The binder, an antibody Fv, covers a surface of an Acinetobacter DUF2004 domain-containing protein formed by the N-terminal segment, largely hydrophobic strands, neighbouring loops and a helix rich in charged residues. All structures and binding changes described here are computational predictions, and none is confirmed by measurement.

Target sequence: MPMLIHHIDAIAREKKRDVLFLHFENYIEDKDLEDNARNTVLAWLDEHGIAYTPCMGIEDESIIDGYLGDVYLELPFDEQDPQYQLVQQHLEDDEGNMKIEDVFFFVLSLEVALEIEADRQEQNDLEDQFEDDEEDPTTHGRLS

Starting design: VH: QVQLQQSGAELVRPGTSVKISCKASGYSMSIGDLGWVKQRPGHGLEWIGDIFYVLKQWNYNEKFKGKATLTADTSSSTAYMQLSSLTSEDSAVYFCATERDDHIYWGQGTTLTVSS VL: DIQMTQSSSSFSVSLGDRTTITCKASEDVRRYLAWFQQKPGNAPRLLISGTSKLHTGVPSRFSGSGSGKDYTLSITSLQTEDVATYYCQQDGFVYVTFGGGTKLEIK

Structure prediction before any mutation:
């Protein structure tokens, strides 16, 4: 859904690189007190020295609650990188299907992130010509 | 303005395949998503699947795996859905839809009739 | 997969009355809940997204509320143009699901 990527494109632009990230379908903030797939995967990353950072910065706080549980990896997207291969082999089977229910491993390219921002600016410019008819943040969209 | 234009109605025989098109204009397909929805008379709306072009991800409703195949040609801004091994259960109106900036844009619908 | 249930398949309602359509999810959908209106022969039309955000051009007599698994669309002062089928949809997850629809009729 569009909500999955609206803040990850900003991370790609800030880092000036493709962004590898993990999405956890059933994450609920403030309910992270029990063992779950997210905690298991994060512990695995810790054991293997793979750094990750929470995907923060949801821009439309008026409608949708904050943090969605996604993390991005502090490694570049490079299919020849041994750490990338290790993560891919842990999370995906030989056919590229996700091994762990409710866990998704995605990449958003810098090129696409830049296109998203350019399109967003064009839409904002058009709305300014016709007056902004409502505040709008981004439950939206995204996406794209 | 975003617009989705679907191919015309289809009358086909059971056991064959059909390919429905959805041509997008007014936005770049490479940075969007596009989904497909089935509507049988009296059965409401049923999500078939979508393509997140941004993530190069294809997502399918489990019920439609093996039935529907979603593809796209970004150079012509046209998405396609192929339905295979058609039966009378596949007779429906099919919509494509996309979301951009809190707006959801729908195609006009394509009626598929599978007749023995 | 998350199932969306609209318990009533149809309502008959008088012009000018208030009506409420309910939608129940099998799991917490975290307020990623939309409402669509569909009239015969047309594509669906977005009314409300994010549980309660009224879409541009939608009359203010429509409103949405809810949280967790339970959501509601309200229509006050029903008009003739509100005769339609209404669908809820969760769209905050990779796999999207719709409710079965509720047809609103004028008595």
């Amino acid at each position: 859904m569009p909500m999955l990527i609206h803040h990850i494109d900003a991370i790609a632009r800030e880092k000036k690189r493709d962004v590898l990230f993990l999405h956890f379908e059933n994450y609920i903030e403030d309910k992270d007190l029990e063992d779950n797939a997210r905690n298991t995967v994060l512990a695995w990353l810790d054991e293997h020295g793979i750094a990750y950072t929470p995907c923060m910065g949801i821009e439309d706080e008026s409608i949708i609650d904050g943090y969605l549980g996604d993390v991005y990896l502090e490694l570049p997207f490079d299919e020849q990188d041994p750490q990338y291969q290790l993560v891919q082999q842990h999370l995906e089977d030989d056919e590229g299907n996700m091994k762990i229910e409710d866990v998704f491993f995605f990449v958003l390219s810098l090129e696409v992130a830049l296109e998203i921002e350019a399109d967003r600016q064009e839409q904002n410019d058009l709305e300014d010509q016709f007056e902004d008819d409502e505040e709008d943040p981004t439950t939206h969209g995204r996406l794209s | 303005q975003v617009q989705l234009q679907q191919s015309g109605a289809e009358l086909v025989r059971p056991g064959t395949s059909v390919k429905i098109s959805c041509k997008a204009s007014g936005y770049s397909m490479s940075i969007g998503d596009l989904g497909w929805v089935k509507q049988r008379p009296g059965h409401g709306l049923e999500w078939i699947g979508d393509i997140f072009y941004v993530l190069k991800q294809w997502n399918y409703n489990e019920k439609f795996k093996g039935k529907a195949t979603l593809t796209a040609d970004t150079s012509s801004s046209t998405a396609y859905m192929q339905l295979s091994s058609l039966t009378s259960e596949d007779s429906a109106v099919y919509f494509c839809a996309t979301e951009r900036d809190d707006h959801i844009y729908w195609g006009q619908g394509t009626t598929l009739t599978v007749s023995s | 997969d998350i199932q969306m249930t609209q318990s009533s398949s149809s309502f008959s309602v008088s012009l000018g009355d208030r009506t409420t359509i309910t939608c129940k999810a099998s799991e917490d959908v975290r307020r990623y809940l939309a409402w669509f209106q569909q009239k015969p022969g047309n594509a669906p039309r977005l009314l409300i997204s994010g549980t309660s955000k009224l879409h541009t051009g939608v009359p203010s007599r429509f409103s949405g509320s809810g949280s967790g698994k339970d959501y509601t669309l309200s229509i006050t002062s029903l008009q003739t143009e509100d005769v339609a089928t209404y669908y809820c949809q969760q769209d905050g997850f990779v796999y999207v699901t719709f409710g079965g629809g509720t047809k609103l009729e004028i008595k």

Numbering is sequential along each chain and follows no antibody scheme. Binder residues are marked heavy or light. Each mutant is built on and compared with the template, the best design so far.

## Mutant 1

Heavy V54D with light Y95L is predicted to destabilize the complex greatly. In the template, heavy V54 in CDR-H2 sits against target I5, L108, V112 and I116, while light Y95 in CDR-L3 rests on target F104. The mutant has no reliable pose. Burying a carboxylate among aliphatic side chains is a likely cost, although the mutations are not separated.

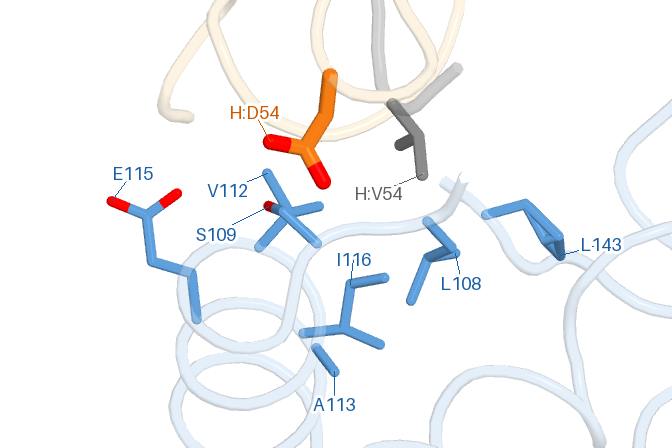
Heavy V54D, overlaid on the template pose near target L108, V112 and I116, with the old side chain gray, the new one orange and target residues blue. Dashes in these pictures mark polar contacts in a single prediction; the text goes by what most predictions agree on, which may be fewer bonds.

## Mutant 2

The binder bearing heavy F52Y, heavy R100E and light K53R is predicted to bind less well than the template. Originally, heavy F52 lies on target M1, light K53 grazes target I63, and heavy R100 in CDR-H3 forms a salt bridge with target D119 and a hydrogen bond to Q123. The new pose is uncertain, but the charge reversal may bring repulsion from target D119.

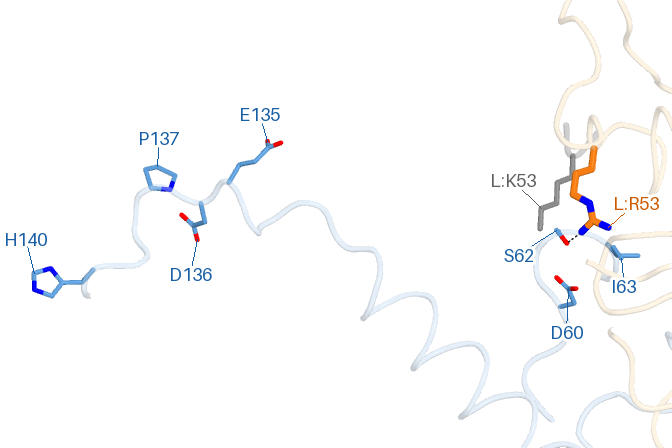
Light K53R near target D60, S62 and I63.

## Mutant 3

Heavy F52Y, heavy R100L and light F93Y are expected to leave affinity about intact. Heavy Y52 adds a hydrogen bond to the target M1 backbone and packing on I5, and light Y93 stays on target E25. Heavy L100 has no steady contact, and in the shifted pose light Y95 leaves target F104. Gains may offset losses, and the salt bridge to target D119 appears dispensable in this combination.

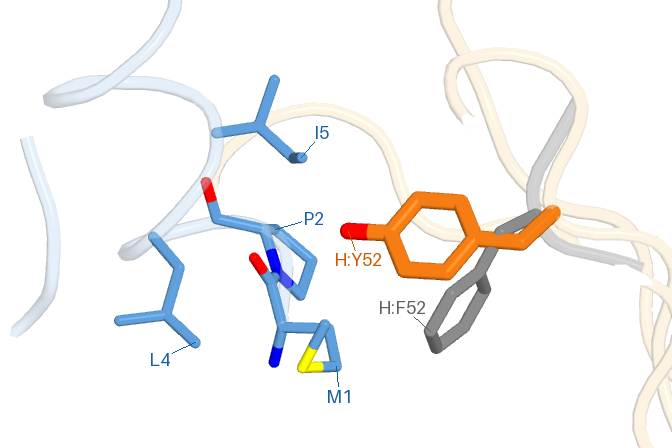
Heavy F52Y beside target M1, P2, L4 and I5.

## Mutant 4

Versus the template, heavy I31R, heavy R100H and light D91S give far weaker predicted binding. Heavy I31 in CDR-H1 normally lies along target E115, I116 and D119, and light D91 brushes target M1. No dependable pose emerges. Arginine may fit the isoleucine's site poorly despite the nearby acids, while histidine lacks the reach and steady charge of heavy R100.

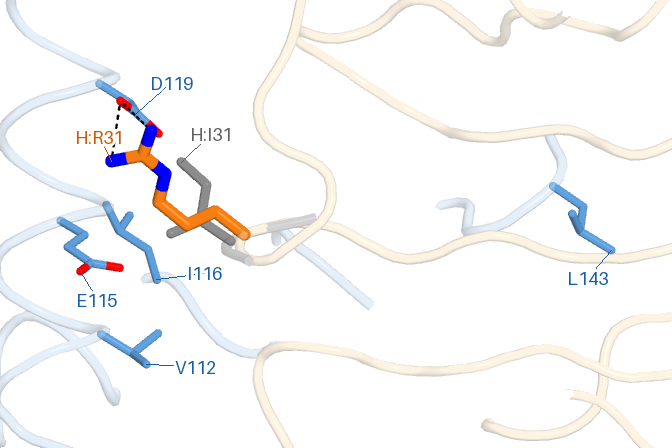
Heavy I31R near target E115, I116 and D119.

## Mutant 5

Predicted binding after heavy S28N and E99S is stronger. The new side chains make only glancing contact, heavy N28 with target E115 and heavy S99 with target M1 and P2. As the pose shifts, heavy D101 forms a salt bridge with target R120 and light R30 packs on target L68, while heavy V54 and R100 lose packing on target I116 and Q123, respectively. The benefit therefore seems indirect. Both mutations enter the template.

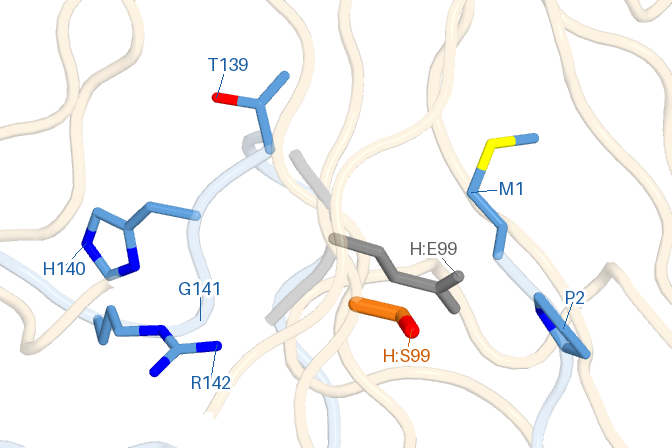
Heavy E99S near target M1 and P2.

## Mutant 6

For light F93T, the predicted outcome is essentially unchanged affinity. The pose moves, but threonine packs against target E25 as phenylalanine does. This single mutation suggests that the contact needs no aromatic ring.

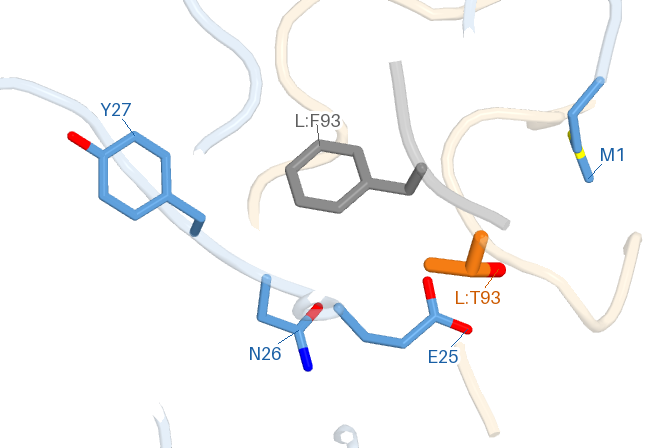
Light F93T beside target E25, N26 and Y27.

## Mutant 7

Heavy L55G, light G92M and light V94L are predicted to destabilize the complex severely. In the template, heavy L55 covers target I5, F21, F106 and L108, light G92 skims target L68, and light V94 holds target E25 through packing and a backbone hydrogen bond. The mutant cannot be placed with confidence. Glycine plausibly leaves the hydrophobic patch uncovered, and methionine may crowd target L68.

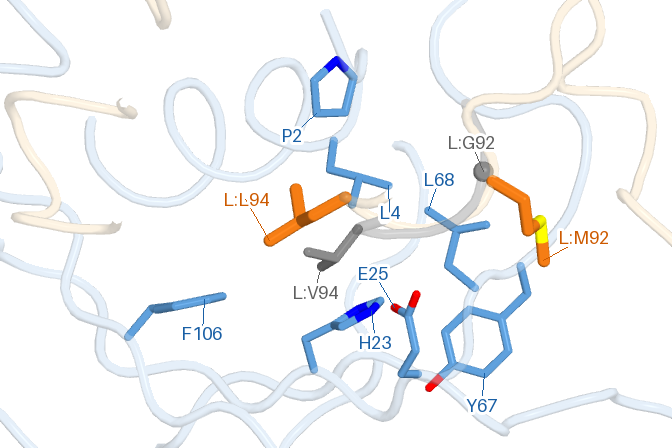
Light V94L and G92M, overlaid on the template pose near target H23, E25 and L68.

## Mutant 8

The binder bearing heavy I31F, heavy D101Q and light Y95L is expected to bind far worse than the template. Its pose is unresolved. Glutamine cannot preserve the salt bridge from heavy D101 to target R120, and phenylalanine may be too bulky against the target helix. The hydrogen bond from light Y95 to target E25 uses the binder backbone, so leucine need not break it.

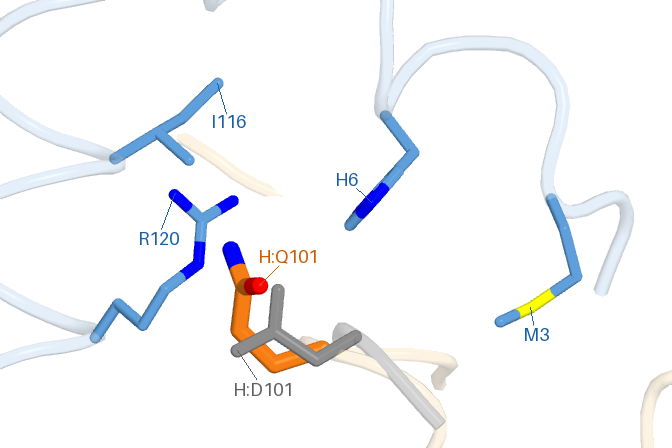
Heavy D101Q, overlaid on the template pose near target I116 and R120.

## Mutant 9

Heavy S99Y, light Y32T and light T56W are expected to leave affinity much as it is. Heavy Y99 packs on target P2 and M3, and light W56 reaches target F130. Light T32 keeps target I64 and gains M3, but gives up the tyrosine's contacts with G66 and L68, including a hydrogen bond. In the shifted pose, light R30 bonds to the target D65 backbone. The added aromatic packing may merely repay what is lost.

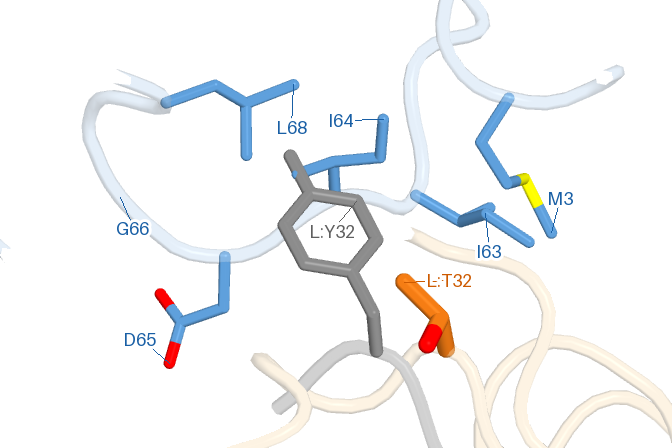
Light Y32T near target M3, I64, G66 and L68.

## Mutant 10

Versus the template, heavy D33T, heavy Q57Y and light V94L give better predicted binding. Heavy Y57 extends the glutamine's contact with target F106 to F104. Light L94 retains its hold on target E25 and adds H23 and F104, while heavy T33 loses a faint contact with target M1 and P2. The pose shifts, costing heavy L55 its contact with target L108 and light Y95 its bond to target E25.

Fuller nonpolar coverage of the target strands probably explains the gain, and light V94L now seems an unlikely cause of the loss in mutant 7. All three mutations are kept.

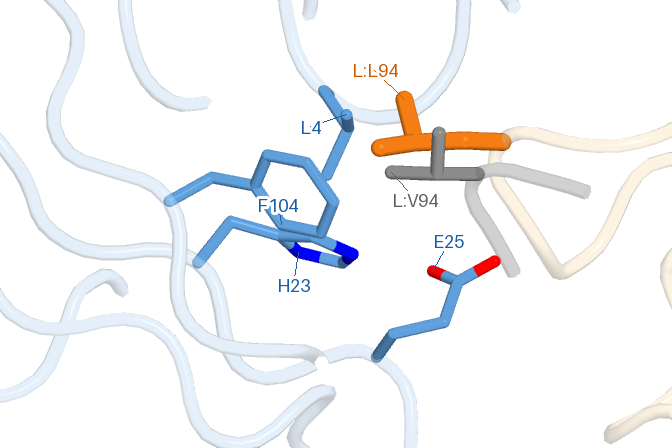
Light V94L beside target H23, E25 and F104.

## Mutant 11

Binding after heavy V54A is predicted to be stronger. Valine packs on target I5, L108 and V112, whereas alanine only brushes V107, L108 and V112. The binder resettles, with light R30 gaining a backbone hydrogen bond to target G66 and light Y95 recovering its bond to target E25. Taken with mutant 1, this suggests that the site suits a small, uncharged side chain. The mutation joins the template.

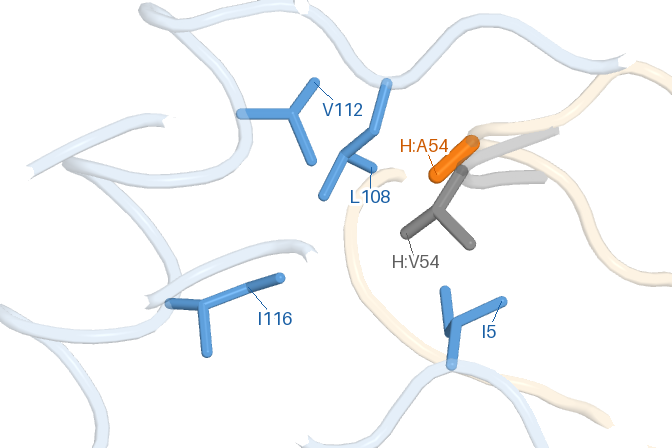
Heavy V54A near target I5, L108, V112 and I116.

## Mutant 12

For heavy T33V with light R30Q, the prediction is no appreciable change in affinity. Heavy V33 loses a marginal contact with target M1. Light Q30 trades the arginine's contacts with target Y27, G66 and L68 for a hydrogen bond to the E29 backbone, and light D28 meets target I28 as the pose shifts. These loop contacts appear interchangeable.

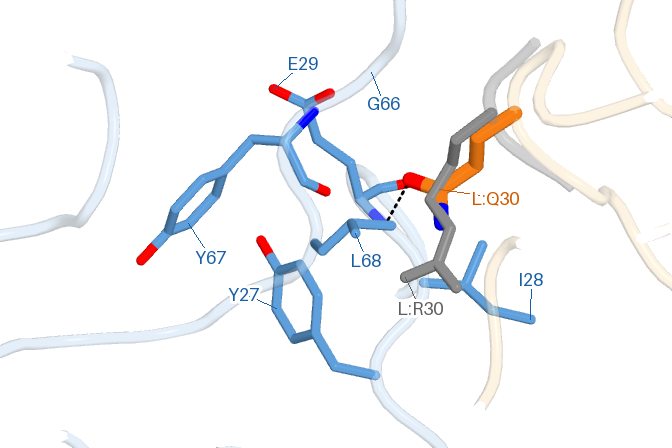
Light R30Q among target Y27, E29, G66 and L68.

## Mutant 13

Heavy A97D, heavy Y105E and light Y95L are predicted to stabilize the complex. Neither new acid contacts the target steadily, where heavy A97 and Y105 graze target M1 and Q123, respectively. Light L95 keeps the backbone bond to target E25. Elsewhere, light R31 forms a salt bridge with target D65, heavy F52 packs on target I5 and light L94 reaches target F106, while light R30 loses its bond to target G66 and light Y32 leaves target D65.

Contacts at the mutated sites do not explain the gain. Light Y95L is tolerated here, which points toward its companions in mutants 1 and 8. All three mutations are carried forward.

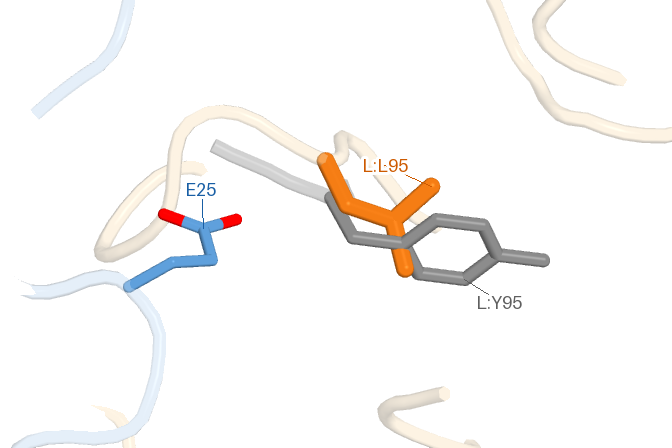
Light Y95L beside target E25.

## Mutant 14

The binder bearing heavy S30G, heavy S99V and light F93Y is predicted to bind about as well as the template. Heavy G30 still skims target V112 but no longer E115, heavy V99 gains packing on target P2, and light Y93 remains on target E25. The pose shifts and light L94 loses target F106, perhaps cancelling the added contact.

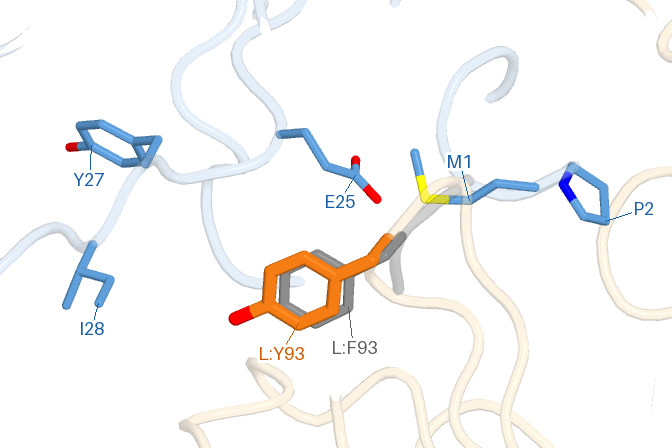
Light F93Y near target E25, Y27 and I28.

## Mutant 15

Light R30F is expected to leave affinity largely intact. Phenylalanine keeps target L68 and adds G66, but cannot reproduce the hydrogen bond to the Y27 backbone. Heavy D101 also loses packing on target R120. As in mutant 12, light position 30 appears not to need a positive charge.

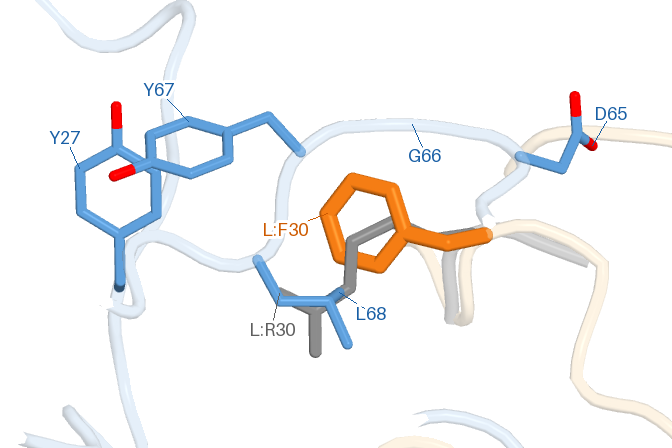
Light R30F near target Y27, G66 and L68.

## Mutant 16

Versus the template, light K53R, D91N and F93W give about equal predicted binding. Light R53 packs more fully on target I63, light W93 spreads from target E25 across N26, Y27 and I28, and heavy S99 meets target P2. Light N91 loses the aspartate's backbone hydrogen bond to target M1. That loss may offset the wider packing, or these peripheral contacts may be worth little.

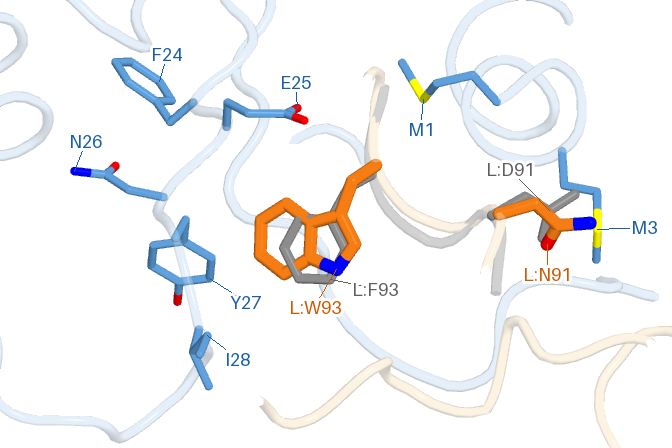
Light F93W and D91N near target M1, E25, Y27 and I28.

## Final design and target preferences

The best design is mutant 13, which has a confidently modelled interface and far stronger predicted binding than the start. It carries heavy S28N, D33T, V54A, Q57Y, A97D, E99S and Y105E, with light V94L and Y95L.

Final sequence: VH: QVQLQQSGAELVRPGTSVKISCKASGYNMSIGTLGWVKQRPGHGLEWIGDIFYALKYWNYNEKFKGKATLTADTSSSTAYMQLSSLTSEDSAVYFCDTSRDDHIEWGQGTTLTVSS VL: DIQMTQSSSSFSVSLGDRTTITCKASEDVRRYLAWFQQKPGNAPRLLISGTSKLHTGVPSRFSGSGSGKDYTLSITSLQTEDVATYYCQQDGFLLVTFGGGTKLEIK

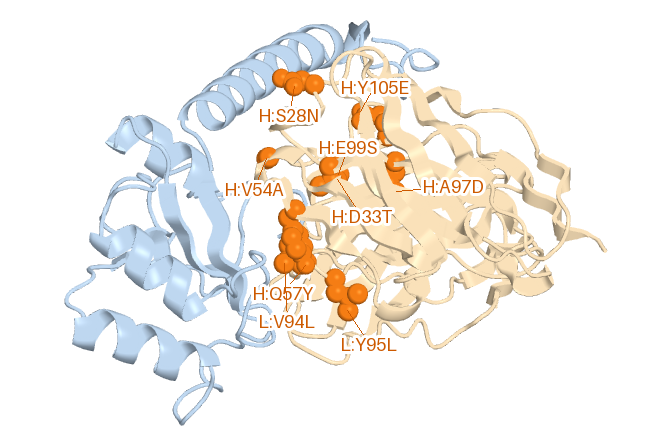
The final complex, with the target pale blue, the binder pale orange and side chains that differ from the start as orange spheres.

The predictions favor hydrophobic coverage of the target strands and N-terminus: heavy L55 on target F21 and F106, heavy Y57 and light L94 on target F104 and F106, and heavy F52 on target M1, P2 and I5. Heavy position 54 does best with alanine, the only gain traced to a single mutation. Along the target helix, the favored arrangement is aliphatic heavy I31, a hydrogen bond from heavy N28 to target E115, and complementary charges, with heavy R100 facing target D119 and heavy D101 facing target R120. Light R31 and Y32 hold the target loop around D65, and the backbones of light L94 and L95 bond to target E25.

Light positions 30 and 93 accept varied side chains without predicted gain. The changes to avoid, each inferred from combined mutations, are an acid at heavy 54 or 100, a bulky residue at heavy 31 or light 92, loss of the heavy L55 side chain and neutralization of heavy D101.